The target is an N-acetyltransferase domain-containing protein from Bacillota.

Target sequence: MIYYNSGNLIIRSMLKSDIEEFVKGFSEQGWHKSQEQFTNYYNEQESSERLVIIAEINGNVAGYVTLLPFAKVGPFANKNIPEVVDFNVLIKYQRKGIGNKIMDTVENLAKGKSEHISLAVGLHSGYGSAQRMYVKRGYVPDGSGVWYKEKQLQPYSTCENDDDLILYLLKSF

Starting minibinder sequence: NDDDDFNSFAGSIPINPEEDEILNEILDILAEIDSDSDDPEIKLLAAQIMYALLQMFGGDDGGEYTRDEDKDSTPPPFFQ

Every structure here, and every gain, loss or lack of change, is computed rather than measured.

## Design 1: Y51V

Q: The binder's Tyr51, in helix 3, rests against the target's Ile91. What does Y51V do?

A: Predicted affinity falls, and the starting design remains the baseline. The variant cannot be placed reliably on the target. Valine may be too short to cover Ile91, and its branched shape suits helices less well.

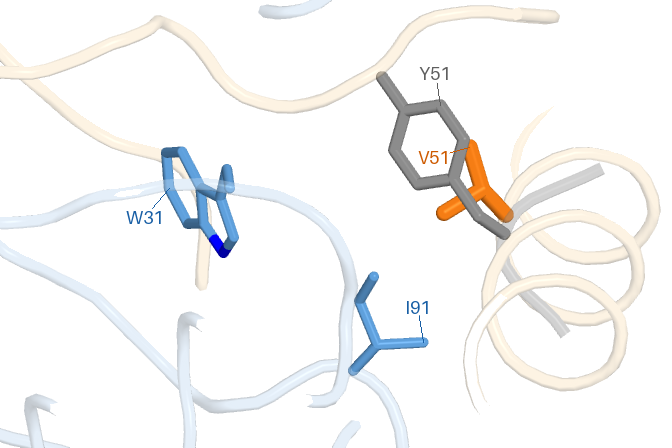
Y51V near the target's Trp31 and Ile91, with the old side chain gray, the new one orange and target residues blue. Throughout, dashed lines are the polar contacts of just the one model drawn; a bond that most other predictions lack is treated as absent in the text.

## Design 2: L44M/E64D

Q: The binder's Leu44, in helix 3, touches target Gln29, while its loop residue Glu64 meets target Phe87 and Met133. How does L44M/E64D fare?

A: Predicted affinity is about the same, so the baseline stays. Met44 shifts to target Gly30, and the shorter Asp64 finds no lasting partner. The old contacts probably contribute little.

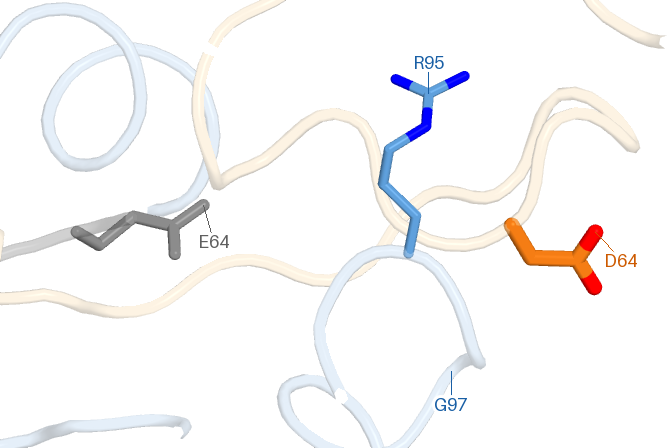
E64D near target Arg95 and Gly97, with the old binder overlaid on the new pose.

## Design 3: D5E/E69P

Q: Binder Asp5, in helix 1, has no regular target contact; loop residue Glu69 forms a salt bridge with target Arg50 and touches Val85. What follows from D5E/E69P?

A: The pair is computed to be neutral and is dropped. Neither new residue holds onto the target, which suggests that the Arg50 bridge is dispensable.

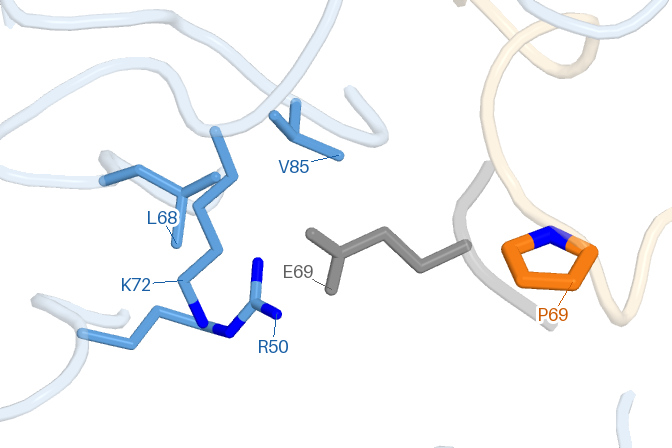
E69P with target Arg50, Leu68, Lys72 and Val85.

## Design 4: D34Q/G62V

Q: Binder Asp34, in helix 2, pairs with target Lys92 but lies near the negative Glu28. In the binder's loop, Gly62 grazes target Gln94 and Ser129. What about D34Q/G62V?

A: Predicted affinity rises, and this becomes the baseline. Gln34 still lies against target Lys92, which gains a hydrogen bond from binder Ser35, and Val62 settles against target Arg95 and Ser129. Relief of charge repulsion or added packing could explain the gain, but the swaps arrive together.

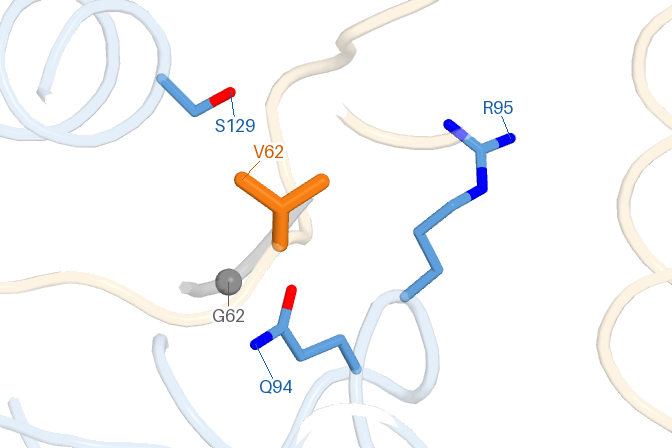
G62V beside target Gln94, Arg95 and Ser129.

## Design 5: Y65Q

Q: The binder's loop residue Tyr65 makes a backbone-to-backbone hydrogen bond with target Phe87. Does Y65Q matter?

A: Predicted affinity hardly moves, and Tyr65 stays. Gln65 only skims the target, while binder Gly63 trades its bond to target Gln94 for one to Asn88. The loop seems able to compensate by rearranging.

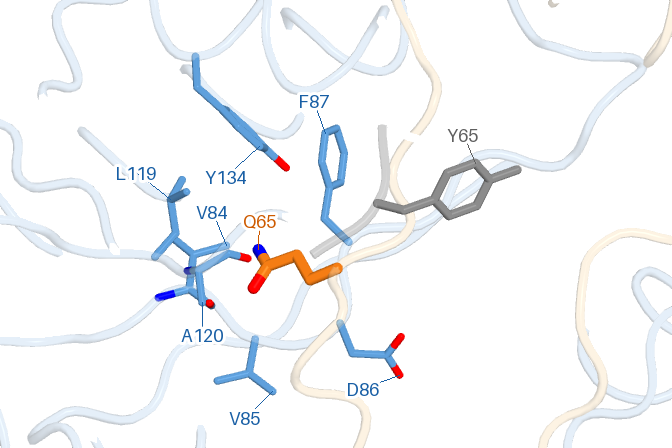
Y65Q among target residues including Asp86, Phe87 and Tyr134.

## Design 6: F6L/A31L

Q: Binder Phe6, in helix 1, leans on target Arg132 and Lys136, and Ala31, in helix 2, sits against target Lys92. What does F6L/A31L bring?

A: The pair is computed to be strongly unfavorable and is discarded. No dependable bound arrangement emerges. Leucine might crowd Lys92 where alanine fits, or the aromatic ring at position 6 might be missed; neither swap is tested alone.

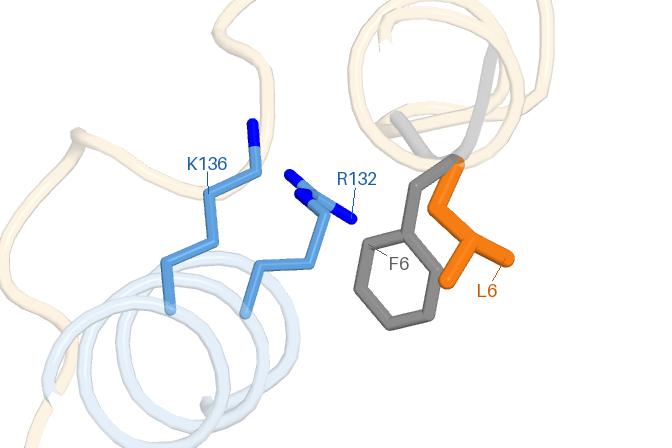
F6L near target Arg132 and Lys136, with the variant overlaid on the earlier design's pose.

## Design 7: P76L

Q: Near the binder's tail end, Pro76 lies against target Trp31. How does P76L compare?

A: There is little change in predicted affinity, so proline remains. Leu76 only brushes Trp31, suggesting that close contact from this position is not essential.

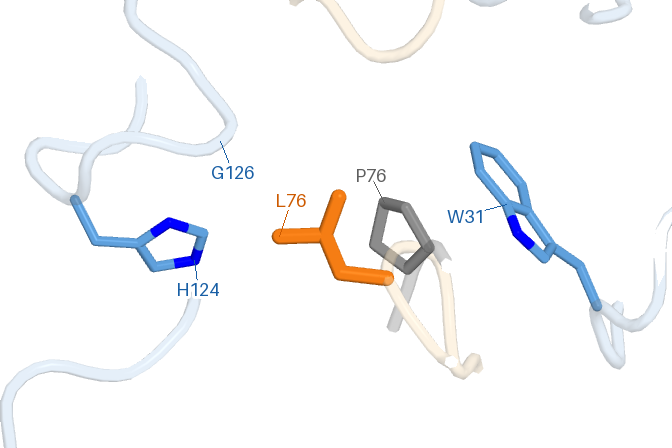
P76L with target Trp31, His124 and Gly126.

## Design 8: V62S

Q: The binder's Val62 contacts target Arg95 and Ser129. What happens with the smaller, polar side chain of V62S?

A: The swap is computed to be roughly neutral, and valine is retained. Ser62 makes only glancing contact with target Gln94 and Ser129. This hints that valine's packing is not the main source of the gain in design 4.

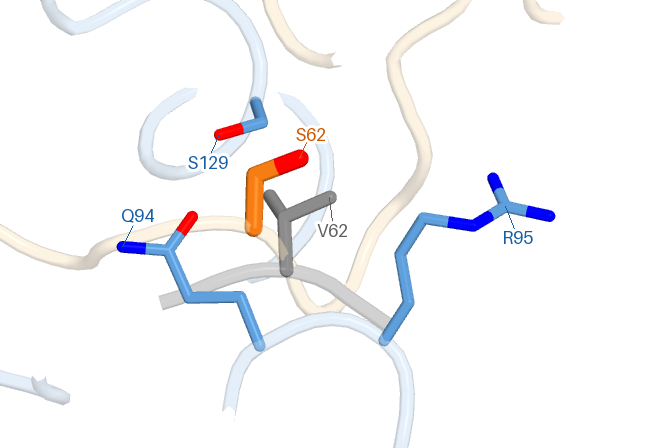
V62S beside target Gln94, Arg95 and Ser129.

## Design 9: A31D/R67M

Q: Binder Ala31 touches target Lys92. The loop's Arg67 forms a salt bridge with target Glu83, backbone bonds with Asp86 and Ala120, and contacts with Ala120 and Ile166. Where does A31D/R67M lead?

A: Predicted affinity falls steeply, no trustworthy placement is found, and the baseline stands. Methionine cannot form the salt bridge, and aspartate favors helices less than alanine does. Either could be responsible.

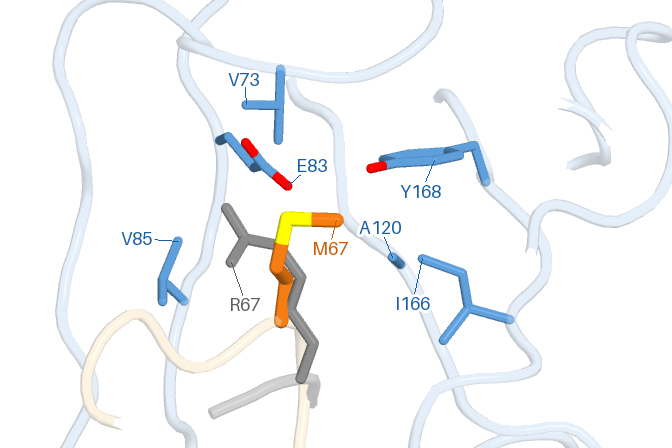
R67M among target residues including Glu83, Ala120 and Ile166.

## Design 10: D70T

Q: In the binder's loop, Asp70 hydrogen-bonds to target Ser34 and touches Gln37. What is the effect of D70T?

A: Predicted affinity holds level, and the swap is not kept. Thr70 gives up Ser34 and hydrogen-bonds to Gln37, so one polar contact plausibly substitutes for another.

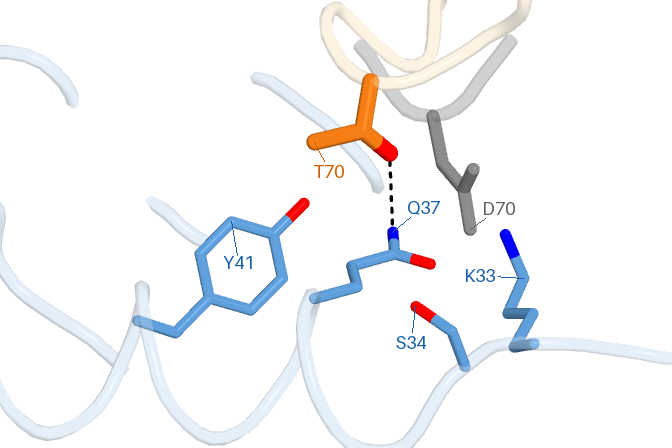
D70T with target Lys33, Ser34, Gln37 and Tyr41.

## Design 11: T74L/P75Y

Q: The backbone of binder Thr74 bonds to target Trp31 and His32, while its tail neighbor Pro75 lightly touches target Trp31 and Asp163. What do the larger side chains of T74L/P75Y do?

A: They are computed to make little difference, leaving the baseline unchanged. Leu74 keeps the backbone bond to His32 and rests against that residue, while Tyr75 only grazes Asp163. The extra bulk apparently finds little to grip.

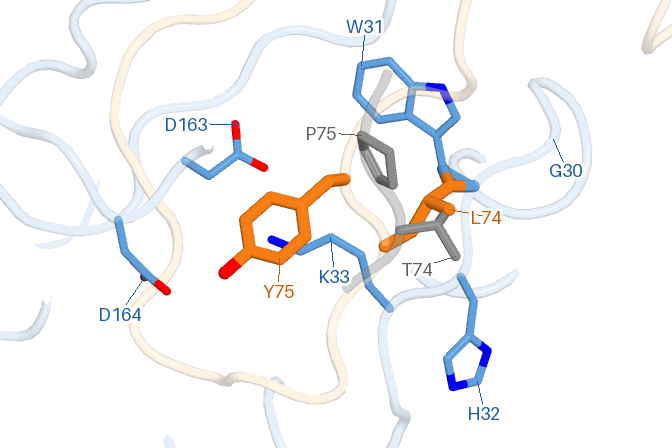
T74L/P75Y near target Trp31, His32 and Asp163.

## Design 12: T74I

Q: Binder Thr74 again starts with backbone bonds to target Trp31 and His32. How does T74I do by itself?

A: Predicted affinity is essentially unchanged, and threonine stays. Like leucine, Ile74 lies against His32 and preserves the backbone bond to it. That bond needs no particular side chain, which may explain the tolerance.

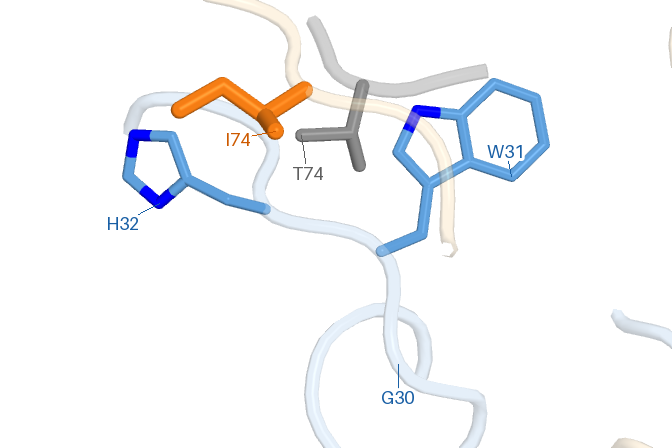
T74I beside target Gly30, Trp31 and His32.

## Design 13: E64Q

Q: In the present baseline, binder Glu64 has only faint contact with target Phe87, Asn88 and Ala130. E64Q keeps its length and removes its charge. What results?

A: Predicted affinity rises sharply, giving a new baseline. Gln64 makes a backbone bond with target Gly126, lies against Tyr127, and hydrogen-bonds to Tyr127 and Asp163. A neutral amide can probably settle near Asp163 where an acid would be repelled. That fits the lack of gain with aspartate in design 2.

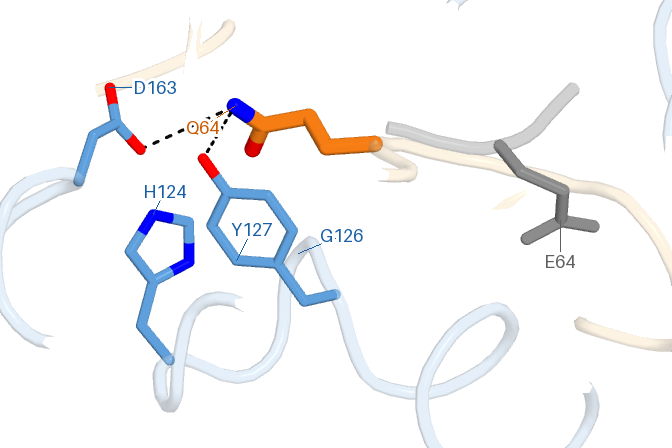
E64Q near target His124, Gly126, Tyr127 and Asp163, with the old binder overlaid on the new pose.

## Design 14: Q34L

Q: The binder's Gln34 now hydrogen-bonds to the backbone of target Glu28. What does Q34L change?

A: The swap is computed to be unfavorable, so glutamine remains. Leu34 touches target Glu28, Gln29 and Lys92, but its side chain cannot hydrogen-bond. Covering this polar patch with hydrocarbon is probably a poor exchange.

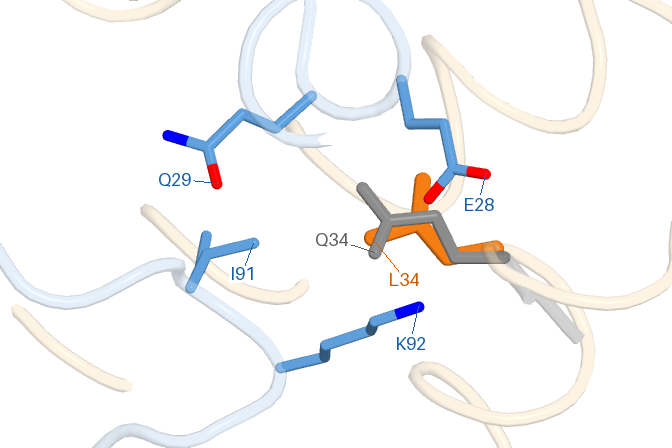
Q34L with target Glu28, Gln29, Ile91 and Lys92.

## Design 15: N24Q/V62L

Q: Binder Asn24, in helix 2, hydrogen-bonds to target Arg95. Binder Val62 touches that same arginine and bonds through its backbone to target Ser129. N24Q/V62L lengthens both side chains, with what effect?

A: A large fall in predicted affinity follows, and both swaps are dropped. Gln24 keeps its bond, whereas Leu62 still touches Ser129 but loses the bond to it and the Arg95 contact. Binder Leu23 and Gly58 also let go of Arg95. The added length at either position may disturb the fit around that arginine.

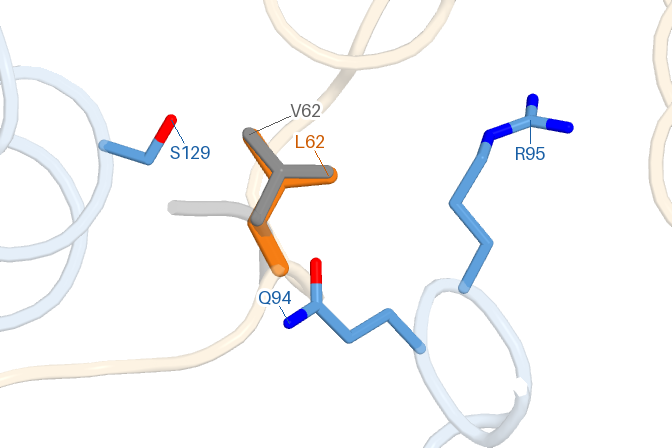
V62L beside target Gln94, Arg95 and Ser129.

## Design 16: P75D

Q: In this baseline, binder Pro75 rests on target Trp31. What comes of adding a negative charge with P75D?

A: Predicted affinity falls a long way, and the baseline is unchanged. Asp75 keeps the Trp31 contact and even gains a salt bridge with target Lys33, so its own contacts do not explain the result. Repulsion from the target's nearby Asp163 is one possibility.

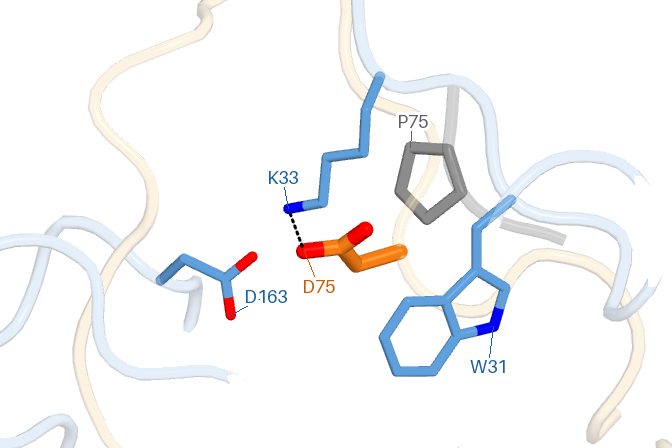
P75D with target Trp31, Lys33 and Asp163.

## Design 17: P75K/F79L

Q: Binder Pro75 lies on target Trp31, and Phe79, farther along the tail, just reaches target Gln29 and Trp31. How does P75K/F79L turn out?

A: The pair is computed to be favorable and joins the baseline. Lys75 keeps the Trp31 contact and forms a salt bridge with target Asp163, while Leu79 closes onto Trp31. The contrast with P75D suggests that positive charge suits this spot, though Leu79 may share the credit. The gain comes despite binder Gln64 losing its hydrogen bond to target Tyr127.

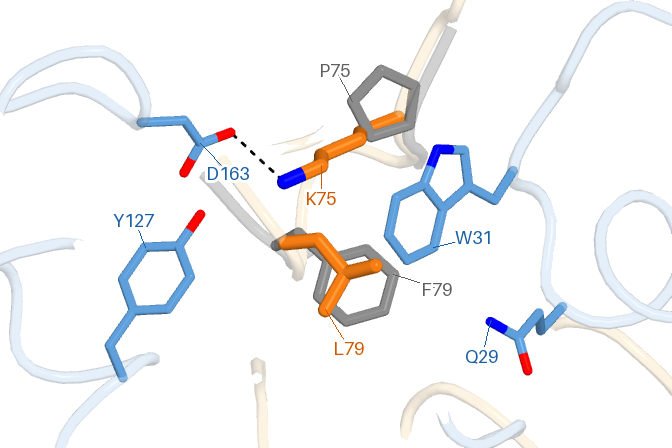
P75K/F79L near target Gln29, Trp31, Tyr127 and Asp163.

## Design 18: Q64V/T66L

Q: Binder Gln64 has a backbone bond with target Gly126 and touches Tyr127. In the same loop, Thr66 lies against target Phe87 and hydrogen-bonds to its backbone. What does Q64V/T66L yield?

A: It is computed to be highly unfavorable and is not adopted. Val64 preserves the Gly126 and Tyr127 contacts, and Leu66 nestles among target Val84, Phe87, Leu119, Val121 and Tyr134, with a backbone bond to Phe87. These contacts offer no clear explanation. Losing the polar side chains may be costly, or the loop may shift, since binder Asp68 releases target Trp31.

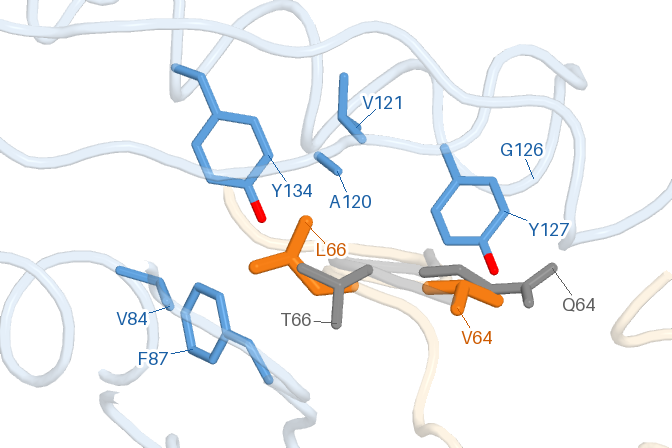
Q64V/T66L among target residues including Phe87, Gly126, Tyr127 and Tyr134.

## What this target wants

The best overall is design 17, which carries D34Q/G62V/E64Q/P75K/F79L and has a much higher predicted affinity than the start.

Final sequence: NDDDDFNSFAGSIPINPEEDEILNEILDILAEIQSDSDDPEIKLLAAQIMYALLQMFGGDDVGQYTRDEDKDSTKPPFLQ

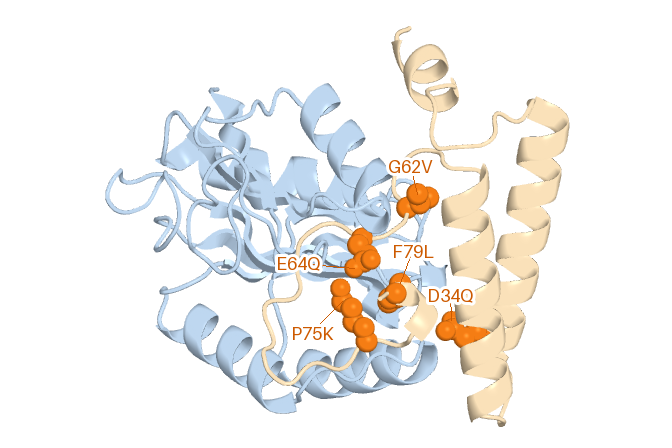
The final complex, with the target pale blue, the binder pale orange and the changed side chains as orange spheres.

The predictions favor a binder whose helices cover the target from Ile91 to Lys96. Binder Asp20, Asn24 and Asp28 supply acidic or polar partners for target Arg95 and Lys96, while binder Ala31, Met50, Tyr51 and Leu54 provide packing. Position 51 does better with tyrosine than valine, and position 34 with a neutral amide than leucine.

In the binder's long loop, the clearest predicted preference is for glutamine over glutamate at position 64, beside target Gly126 and Tyr127. Much of this loop is held through backbone hydrogen bonds, and positions 65, 69, 70, 74 and 76 tolerate the swaps tried. The tail gathers around target Trp31, where Lys75, reaching target Asp163, and Leu79 are favored as a pair.

The predictions argue against aspartate at binder position 75, and against F6L/A31L, A31D/R67M, N24Q/V62L and Q64V/T66L, although blame within each pair is unresolved. The cautious reading is to keep position 6 aromatic, 31 small, 24 and 62 compact, 64 and 66 polar, and 67 positive. On this target, more hydrophobic contact does not by itself raise predicted affinity.